# Tuning an antibody against an AraC family regulator

The target is an AraC family transcriptional regulator from a strain of Synechococcus.

Target sequence, possibly a single domain: MDDLGRTIFSSRSSISQSCREQVGIGPMALLKQIRLQQVHHALRHREKRQLLACDTVQEVANHFGFHSRNHFARDYRNLFGEAPRQTLARSAA

Starting antibody Fv: VH: QVQLVQSGAEVKKPGSSVKVSCKASGGTDKLQLYSWVRQAPGQGLEWMGGIETDDGTANYAQKFQGRVTITADESTSTAYMELSSLRSEDTAVYYCARRWYSPGEMRLSNIWGQGTMVTVSS VL: DIQMTQSPSTLSASVGDRVTITCRASQSVYNSLAWYQQKPGKAPKLLIYKVSKLQSGVPSRFSGSGSGTEFTLTISSLQPDDFATYYCQQLNAEGQTFGGGTKVEIK

The two are predicted to dock like this:
């Protein structure tokens, strides 16, 4: 990956072939996982949410391209083992 | 109050590069989002890209990908935008802007530099 | 990048008029939408963020509405200070693109 996964999707189309060879999934599935990790990070860190001007789960999800609330919540729980609101609640405490 | 002060106007030849600086003065937060926006004479605002200073993540508009590099130096509170392979169409005022959101105060801090005129002529 | 289409490009109005400016996104931006005012020779000034939230120090005659892909800036009673160019901007990770602008001119 070009740099810690931050902007991989926007960098190069050749990343598609490398992703399949290195991680065993297609570039769109890898991009979704990277975006879910970005959401998870922002939900854990108030200063990151302030930088992005986001303060709710939906706002953070939308910022990273998740427009379907139901699909997002399911995918998030599958990856992190908790709901997005639970991640946010722990950072607010 | 934070103010953004940009470097002075520049006249450039086609094919060269320009690097514009944007220095923040006054109290600042640790995390900042700097954006670069340009405006050609008589035209609208065009977002070029931005940088998050916490980890140096830079994002670029598709149009400028490959020609623009945005960096920041936290020790001097200065952001930079470098545009290469200049063309006459790049003649514009280049603005930097800084963003920070305080949800408890329902306040978005959004401040802009004075602009830097870059003229590209043969 | 998400495309932002702003209309009208130019609007002639008199002091006291109700002014409405619209902005359409090529895909949903949810509530990540801001409005700016710009006067000649000056940097833009933020008026509204998150669709409808008024920035500190901005007069209450300015309001914003909309959701998803369709957004509106309204000036309820135009004042002399309001003759300017107005821009919408989406602030998602898919660029942070501006609309083309609406110049509000004296009739």
């Amino acid at each position: 990956m070009d740099d810690l996964g931050r902007t991989i999707f926007s960098s190069r189309s050749s990343i598609s072939q490398s992703c399949r060879e290195q991680v065993g999934i297609g570039p769109m599935a890898l991009l979704k996982q990277i975006r879910l990790q970005q959401v998870h990070h922002a939900l854990r860190h108030r200063e990151k949410r302030q930088l992005l001007a986001c303060d709710t789960v939906q706002e953070v999800a939308n910022h990273f391209g998740f427009h379907s609330r139901n699909h997002f919540a399911r995918d998030y729980r599958n990856l992190f083992g908790e709901a997005p609101r639970q991640t946010l609640a722990r950072s607010a405490a | 109050q934070v103010q953004l002060v940009q470097s002075g106007a520049e006249v450039k030849k086609p094919g060269s590069s320009v690097k514009v600086s944007c220095k923040a003065s006054g109290g600042t937060d640790k995390l900042q989002l700097y954006s670069w926006v340009r405006q050609a004479p008589g035209q609208g605002l065009e977002w070029m890209g931005g940088i998050e200073t916490d980890d140096g993540t830079a994002n670029y508009a598709q149009k400028f990908q490959g020609r623009v590099t945005i960096t920041a130096d936290e020790s001097t509170s200065t952001a930079y935008m470098e545009l290469s392979s200049l063309r006459s169409e790049d003649t514009a005022v280049y603005y930097c802007a800084r963003r920070w959101y305080s949800p408890g105060e329902m306040r978005l801090s959004n401040i802009w530099g004075q602009g830097t005129m870059v003229t590209v002529s043969s | 990048d998400i495309q932002m289409t702003q209309s009208p490009s130019t609007l002639s109005a008199s002091v006291g008029d109700r002014v409405t400016i619209t902005c359409r996104a090529s895909q949903s931006v949810y509530n990540s939408l801001a409005w700016y005012q710009q006067k000649p020779g000056k940097a833009p000034k933020l008026l509204i963020y998150k669709v409808s939230k008024l920035q500190s120090g901005v007069p209450s005659r300015f309001s914003g509405s909309g959701s998803g892909t369709e957004f509106t800036l309204t000036i309820s009673s135009l004042q002399p200070d309001d003759f300017a160019t107005y821009y919408c901007q989406q602030l998602n990770a898919e660029g942070q693109t501006f609309g083309g602008g609406t110049k509000v001119e004296i009739k």

The structures and binding effects described here, however plausible, are computed and have not been measured.

## Mutant 1: CDR-L1 and CDR-L3

The mutations are L:Tyr30 to His, L:Asn92 to His and L:Ala93 to Leu (H: and L: mark the antibody's heavy and light chains, target residues have no prefix, and each chain is numbered sequentially). Of the three original residues, only L:Asn92 reaches the target, brushing His63.

The mutant ranks lower than the starting design, which remains the current lead. It cannot be placed reliably on the target, so the cause is unclear.

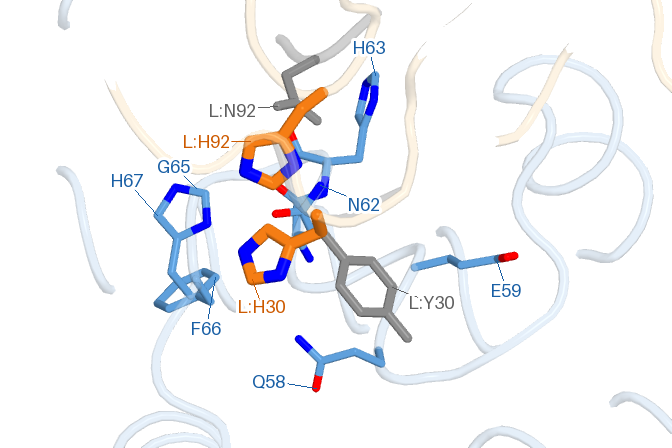
L:Asn92 to His and L:Tyr30 to His, overlaid on the earlier pose near Asn62, His63 and His67, with old side chains gray, new ones orange and target residues blue. Each close-up shows one of several predicted models, with close polar atoms joined by dashes; the description keeps to bonds found in a majority of the models.

## Mutant 2: All three heavy-chain loops

This mutant combines H:Gln32 to Trp, H:Gly56 to Asp and H:Arg99 to Val. The arginine grazes Leu51 and Leu52, while the other two have no lasting contact.

The calculation strongly disfavors the combination and finds no dependable binding geometry. Any of the three mutations could disturb the shape of its loop.

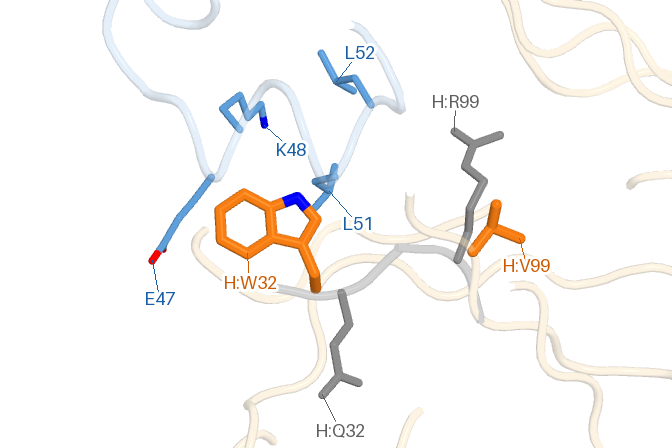
H:Gln32 to Trp and H:Arg99 to Val, overlaid on the earlier pose beside Glu47, Lys48, Leu51 and Leu52.

## Mutant 3: A hydroxyl in CDR-L1

L:Tyr30 to Phe removes the hydroxyl from a ring that has no regular partner on the target.

The ranking is essentially unchanged, and tyrosine stays. The phenylalanine rests against Arg35, His63 and Phe64, a reminder that new contacts need not bring a predicted gain.

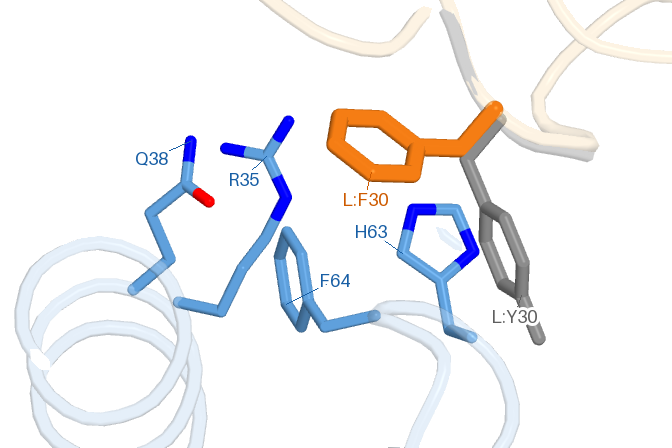
L:Tyr30 to Phe near Arg35, His63 and Phe64, with the old binder overlaid on the new pose.

## Mutant 4: Two smaller side chains

H:Asp54 to Ala accompanies H:Tyr101 to Gly. The aspartate has no consistent contact, whereas the CDR-H3 tyrosine lies against Gln50, Ala53 and Asp55.

The pair is predicted to diminish binding sharply, and no reliable complex emerges. Trading a broad aromatic surface for flexible glycine is the likely cause, although that mutation is not tested alone.

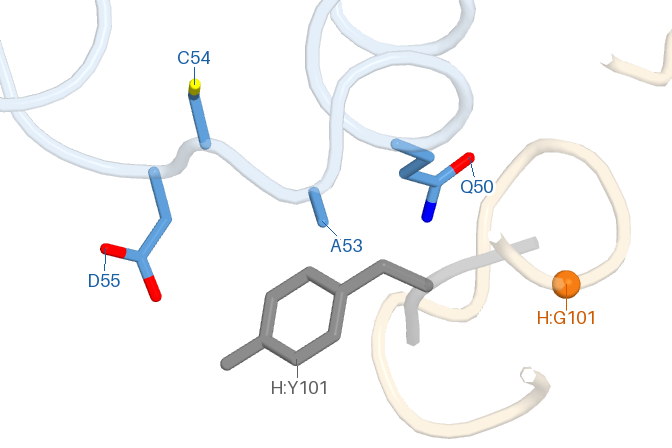
H:Tyr101 to Gly, overlaid on the earlier pose beside Gln50, Ala53 and Asp55.

## Mutant 5: A ring in CDR-H3

The only mutation is H:Arg99 to Tyr, at the position that lightly touches Leu51 and Leu52.

It ranks lower, and its placement is uncertain. Tyrosine might seem a natural partner for two leucines, but arginine's flexible reach or its charge apparently suits this site better.

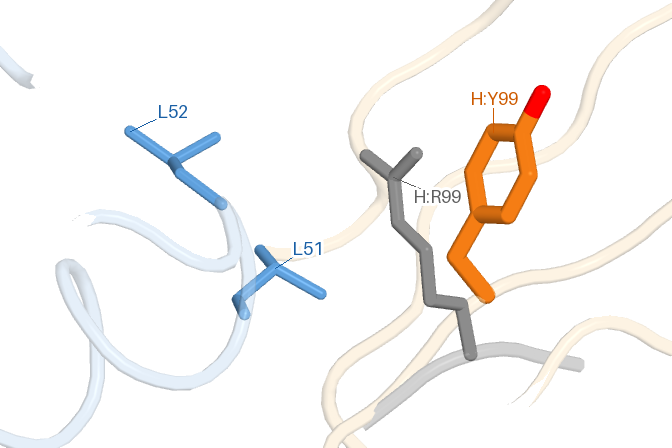
H:Arg99 to Tyr beside Leu51 and Leu52.

## Mutant 6: CDR-H3 and CDR-L1

H:Arg99 to Tyr returns with H:Tyr101 to Gln and L:Val29 to Ile. The arginine skims Leu51 and Leu52, the original tyrosine covers Gln50, Ala53 and Asp55, and the valine has no stable contact.

This mutant ranks far lower, again without a trustworthy geometry. The drop exceeds that for H:Arg99 to Tyr alone, suggesting an added cost, plausibly from losing the H:Tyr101 ring.

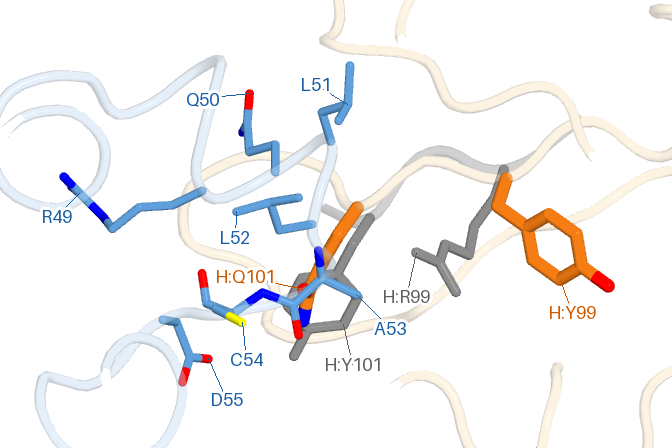
H:Tyr101 to Gln and H:Arg99 to Tyr, overlaid on the earlier pose along Arg49 through Asp55.

## Mutant 7: CDR-H1 and CDR-H3

Here the mutations are H:Leu31 to Lys, H:Arg99 to Glu and H:Trp100 to Val. The leucine just reaches Glu47, the arginine brushes Leu51 and Leu52, and the tryptophan leans on Gln50.

Predicted binding falls steeply. With no credible complex to inspect, the charge reversal and the lost ring are both suspects, and the lysine cannot be cleared.

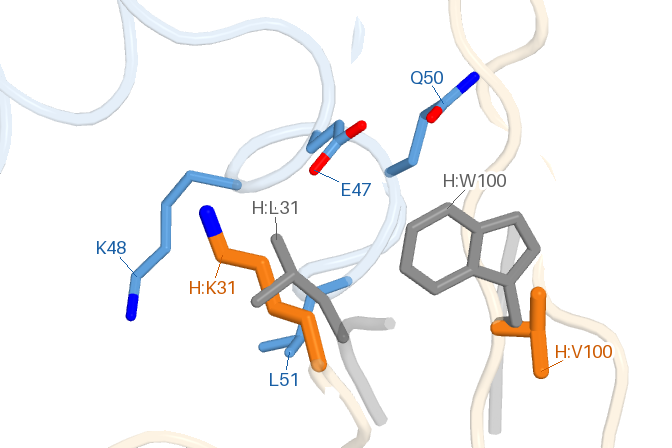
H:Leu31 to Lys and H:Trp100 to Val, overlaid on the earlier pose near Glu47, Lys48, Gln50 and Leu51.

## Mutant 8: Same charges, different lengths

H:Asp54 to Glu and L:Lys53 to Arg each preserve a charge. Neither original residue holds a steady contact with the target.

The calculation favors this mutant, and it becomes the current lead. L:Arg53 forms a salt bridge with Asp55, and H:Glu54 grazes His41. The antibody shifts, bringing H:Leu31 against Lys48 and Leu51, and H:Glu52 against Lys48. Meanwhile, H:Trp100 loses its packing with Gln50, as does H:Tyr101 with Ala53 and Asp55. Longer side chains probably help the charges reach partners, but the two contributions cannot be separated.

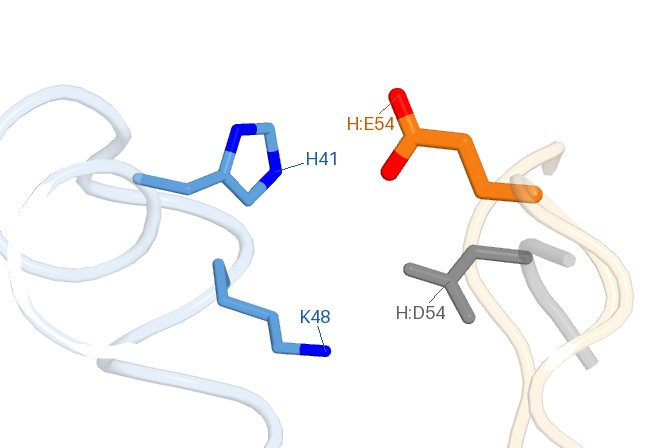
H:Asp54 to Glu with His41 and Lys48.

## Mutant 9: CDR-H2 and both third loops

The current lead receives H:Thr57 to Ile, H:Glu105 to Thr and L:Leu91 to Ser. H:Thr57 makes glancing contact with Gln38, as does L:Leu91 with His63, while H:Glu105 has no regular partner.

Together they are predicted to boost binding, and all three carry forward. H:Ile57 settles against Ser14, while neither H:Thr105 nor L:Ser91 engages the target. As the antibody moves, H:Glu54 gains a hydrogen bond to His41, and packing is lost between L:Asn31 and Glu59 and between L:Asn92 and His63. The benefit may come from this repositioning as much as from any one side chain.

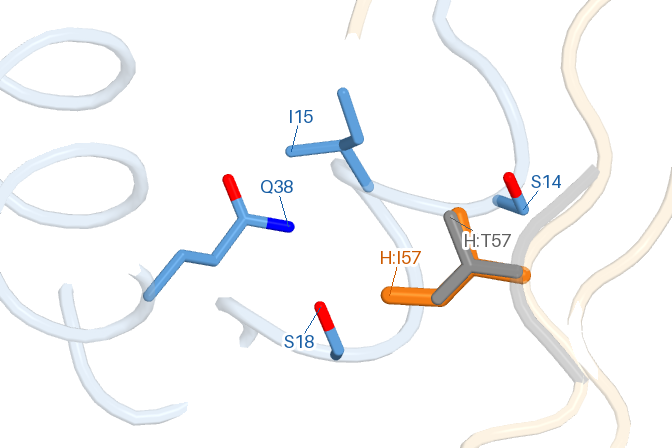
H:Thr57 to Ile near Ser14 and Gln38, with the old binder overlaid on the new pose.

## Mutant 10: A shorter acid

H:Glu52 to Asp takes one methylene out of a side chain that forms a salt bridge with Lys48.

The mutant ranks higher and takes over as the current lead. The salt bridge survives, H:Tyr101 now lies against Glu47 and Leu51, and L:Asn92 regains His63, although H:Leu31 gives up its packing with Lys48 and Leu51. The shorter acid seems to hold the lysine while letting other loops sit more favorably.

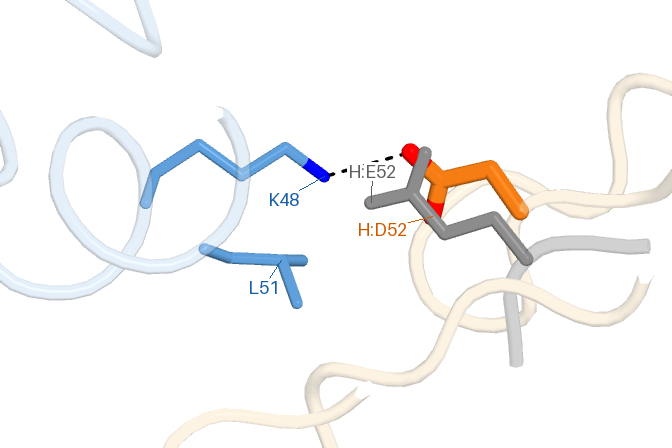
H:Glu52 to Asp beside Lys48 and Leu51.

## Mutant 11: CDR-H3 and CDR-L3

H:Trp100 to Val is paired with L:Ala93 to Ser. The tryptophan now only skims Leu51. The alanine nestles against His63 and Phe64, sharing a backbone hydrogen bond with His63.

The calculation disfavors the pair. Valine still skims Leu51. Serine keeps the backbone bond and the Phe64 contact, but trades packing against His63 for another hydrogen bond to its backbone, and L:Glu94 gains a salt bridge to Arg35. The polar gains may not repay the lost packing, or the tryptophan may support its own loop.

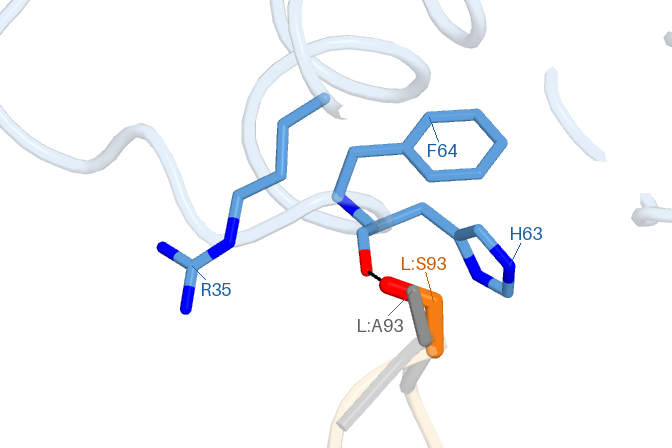
L:Ala93 to Ser with Arg35, His63 and Phe64.

## Mutant 12: A different ring in CDR-L1

L:Tyr30 to His is now tested alone. In the current lead, the tyrosine rests on Asn62 and His67 and hydrogen-bonds to the latter.

Predicted binding holds about level, so tyrosine is retained. Despite a shift in the complex, histidine keeps the Asn62 packing and the His67 hydrogen bond, suggesting that a smaller polar ring can do much the same job.

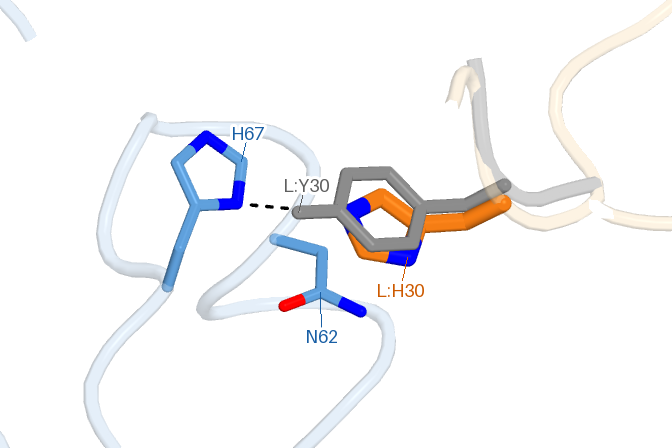
L:Tyr30 to His beside Asn62 and His67.

## Mutant 13: Two tyrosines and a glutamate

This mutant carries H:Asp52 to Tyr, H:Ala58 to Glu and L:Asn31 to Tyr. The aspartate pairs with Lys48, the alanine brushes Arg12, and the asparagine hydrogen-bonds to Glu59.

It ranks below the current lead. H:Tyr52 lies against Leu51 and Leu52, H:Glu58 grazes Arg6, and L:Tyr31 rests on Glu59. The antibody shifts, costing H:Tyr101 its packing with Glu47 and Leu51, and L:Asn92 its packing with His63. The rings appear to be poor substitutes for polar interactions with two charged residues.

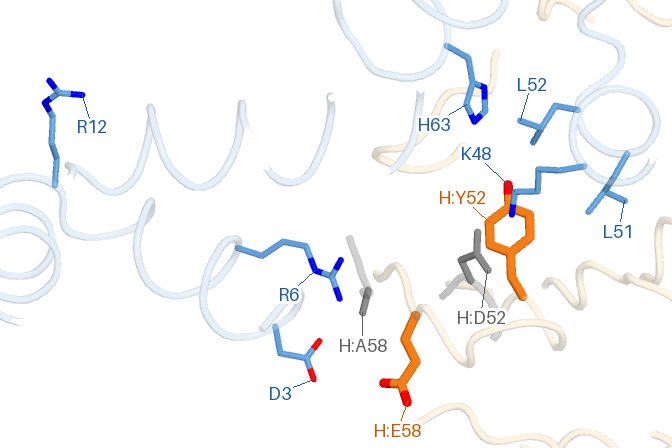
H:Asp52 to Tyr and H:Ala58 to Glu among Arg6, Arg12, Lys48, Leu51 and Leu52.

## Mutant 14: CDR-H2 and CDR-L1

H:Asp52 to Glu and L:Asn31 to Tyr again alter the partners of Lys48 and Glu59.

The combination is predicted to diminish binding. Glutamate keeps the salt bridge, while tyrosine touches Glu59 without a hydrogen bond. In the shifted complex, H:Leu31 meets Lys48 and L:Glu94 pairs with Arg35, but H:Tyr101 slips off Leu51 and L:Asn92 off His63. Undoing mutant 10 probably explains at least part of the decline, leaving the tyrosine's share uncertain.

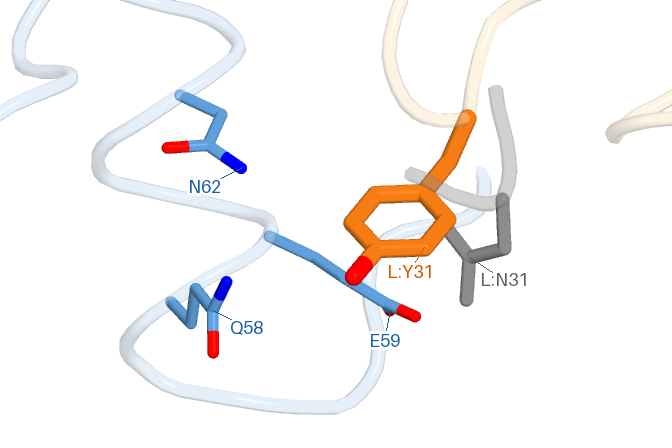
L:Asn31 to Tyr near Gln58, Glu59 and Asn62.

## Mutant 15: A serine and an isoleucine

L:Asn31 to Ser shortens the residue that hydrogen-bonds to Glu59, and L:Gly95 to Ile enlarges one with no lasting contact.

This pair is disfavored by the calculation. Serine only just reaches Glu59, and isoleucine finds no partner. The antibody moves so that L:Glu94 engages Arg35 and His63, while L:Tyr30 loses its bond to His67 and both L:Asn92 and L:Ala93 lose packing with His63. Serine may be too short, or replacing glycine may reshape CDR-L3.

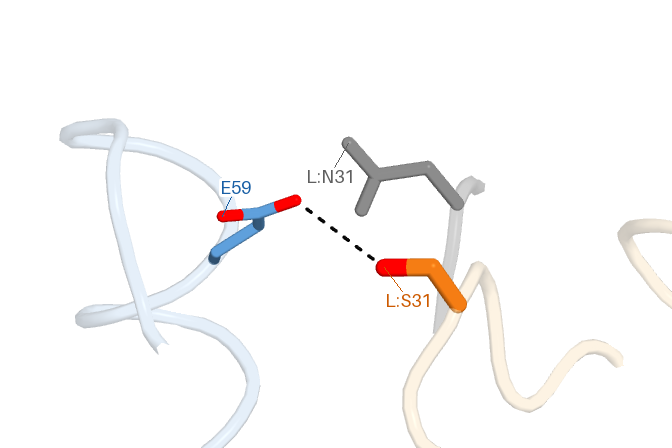
L:Asn31 to Ser beside Glu59.

## Mutant 16: Two asparagines

The mutations are H:Asn59 to Asp and L:Asn92 to Gly. The first asparagine hydrogen-bonds to Arg35, and the second sits against His63.

The result ranks lower. Aspartate makes a salt bridge with Arg35, but glycine merely brushes Asn62 and His67. Nearby, L:Tyr30 lets go of His67 and L:Asn31 loses its bond to Glu59. This suggests that L:Asn92 helps organize the light-chain contacts, whose loss outweighs the new charge pair.

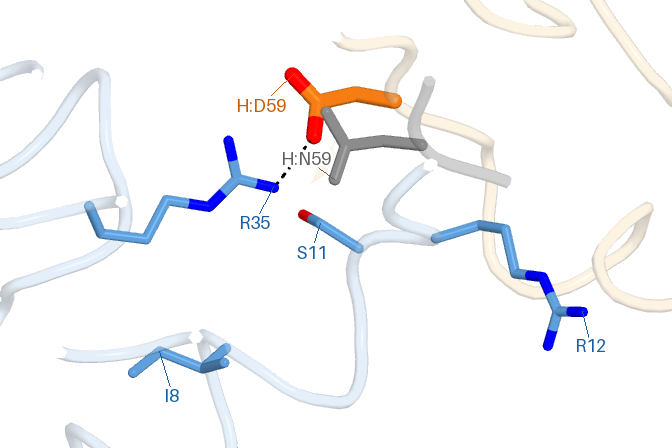
H:Asn59 to Asp with Ile8, Ser11, Arg12 and Arg35.

## Mutant 17: Three aliphatic side chains

H:Leu31 to Asn, H:Ile57 to Thr and H:Leu108 to Tyr come together. The leucines lie against Glu47 and Leu51 respectively, and the isoleucine now grazes Gln38.

These mutations are predicted to diminish binding and are not kept. H:Asn31 only skims Glu47 and Leu51, H:Tyr108 only skims Gln50 and Leu51, and H:Thr57 has no steady partner. L:Lys50 loses packing with Ala53, although L:Glu94 pairs with Arg35. A looser nonpolar fit is a plausible explanation.

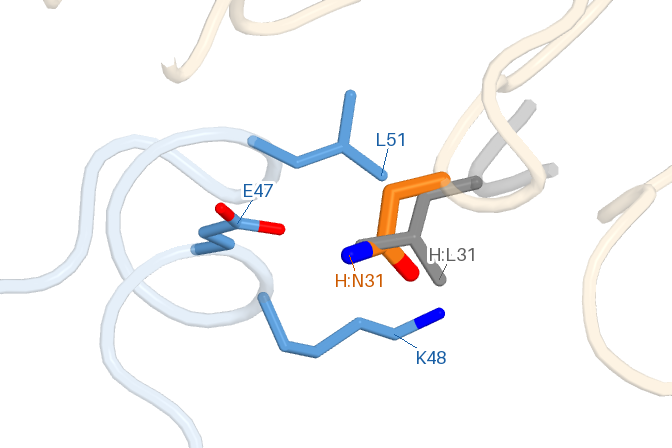
H:Leu31 to Asn near Glu47, Lys48 and Leu51.

## What this target wants

The best design is mutant 10, which ranks far higher than the start and has a moderately confident predicted interface. It carries H:Glu52 to Asp, H:Asp54 to Glu, H:Thr57 to Ile, H:Glu105 to Thr, L:Lys53 to Arg and L:Leu91 to Ser.

Final sequence: VH: QVQLVQSGAEVKKPGSSVKVSCKASGGTDKLQLYSWVRQAPGQGLEWMGGIDTEDGIANYAQKFQGRVTITADESTSTAYMELSSLRSEDTAVYYCARRWYSPGTMRLSNIWGQGTMVTVSS VL: DIQMTQSPSTLSASVGDRVTITCRASQSVYNSLAWYQQKPGKAPKLLIYKVSRLQSGVPSRFSGSGSGTEFTLTISSLQPDDFATYYCQQSNAEGQTFGGGTKVEIK

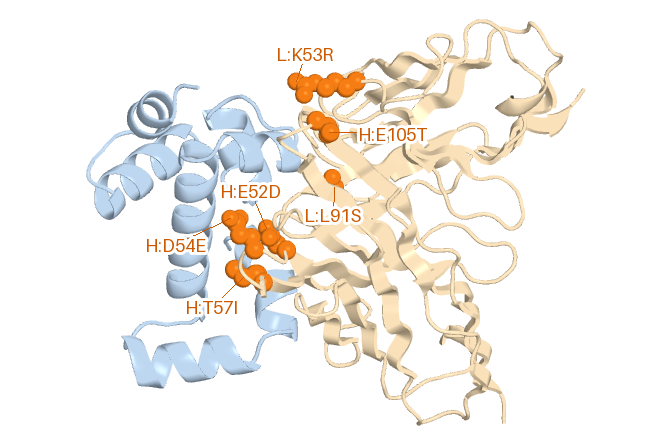
The final complex, with the target pale blue, the binder pale orange and side chains that differ from the start as orange spheres.

The predictions favor nonpolar and aromatic surfaces around the target's Leu51, supplied by H:Leu33, H:Leu108 and H:Tyr101. H:Arg99 hydrogen-bonds to the Leu51 backbone, while H:Leu31 and H:Pro103 rest against nearby Glu47.

Around that patch, they favor complementary charges of suitable length. H:Asp52 and H:Glu54 pair with Lys48, with aspartate at H:52 the only improvement shown in isolation. L:Lys50 and L:Arg53 face Asp55, and L:Lys50 also reaches Glu59. Further along, L:Asn31 hydrogen-bonds to Glu59, the compact L:Asn92 and L:Ala93 fit against His63, and either tyrosine or histidine at L:30 serves Asn62 and His67.

The calculation disfavors every mutant that replaces H:Arg99, H:Trp100, H:Tyr101, L:Asn31, L:Asn92 or L:Ala93, though only H:Arg99 is changed alone. Mutants that gain a salt bridge to Arg35 while losing other contacts also rank lower, so the predictions favor preserving the existing packing and hydrogen bonds over trading them for that charge pair.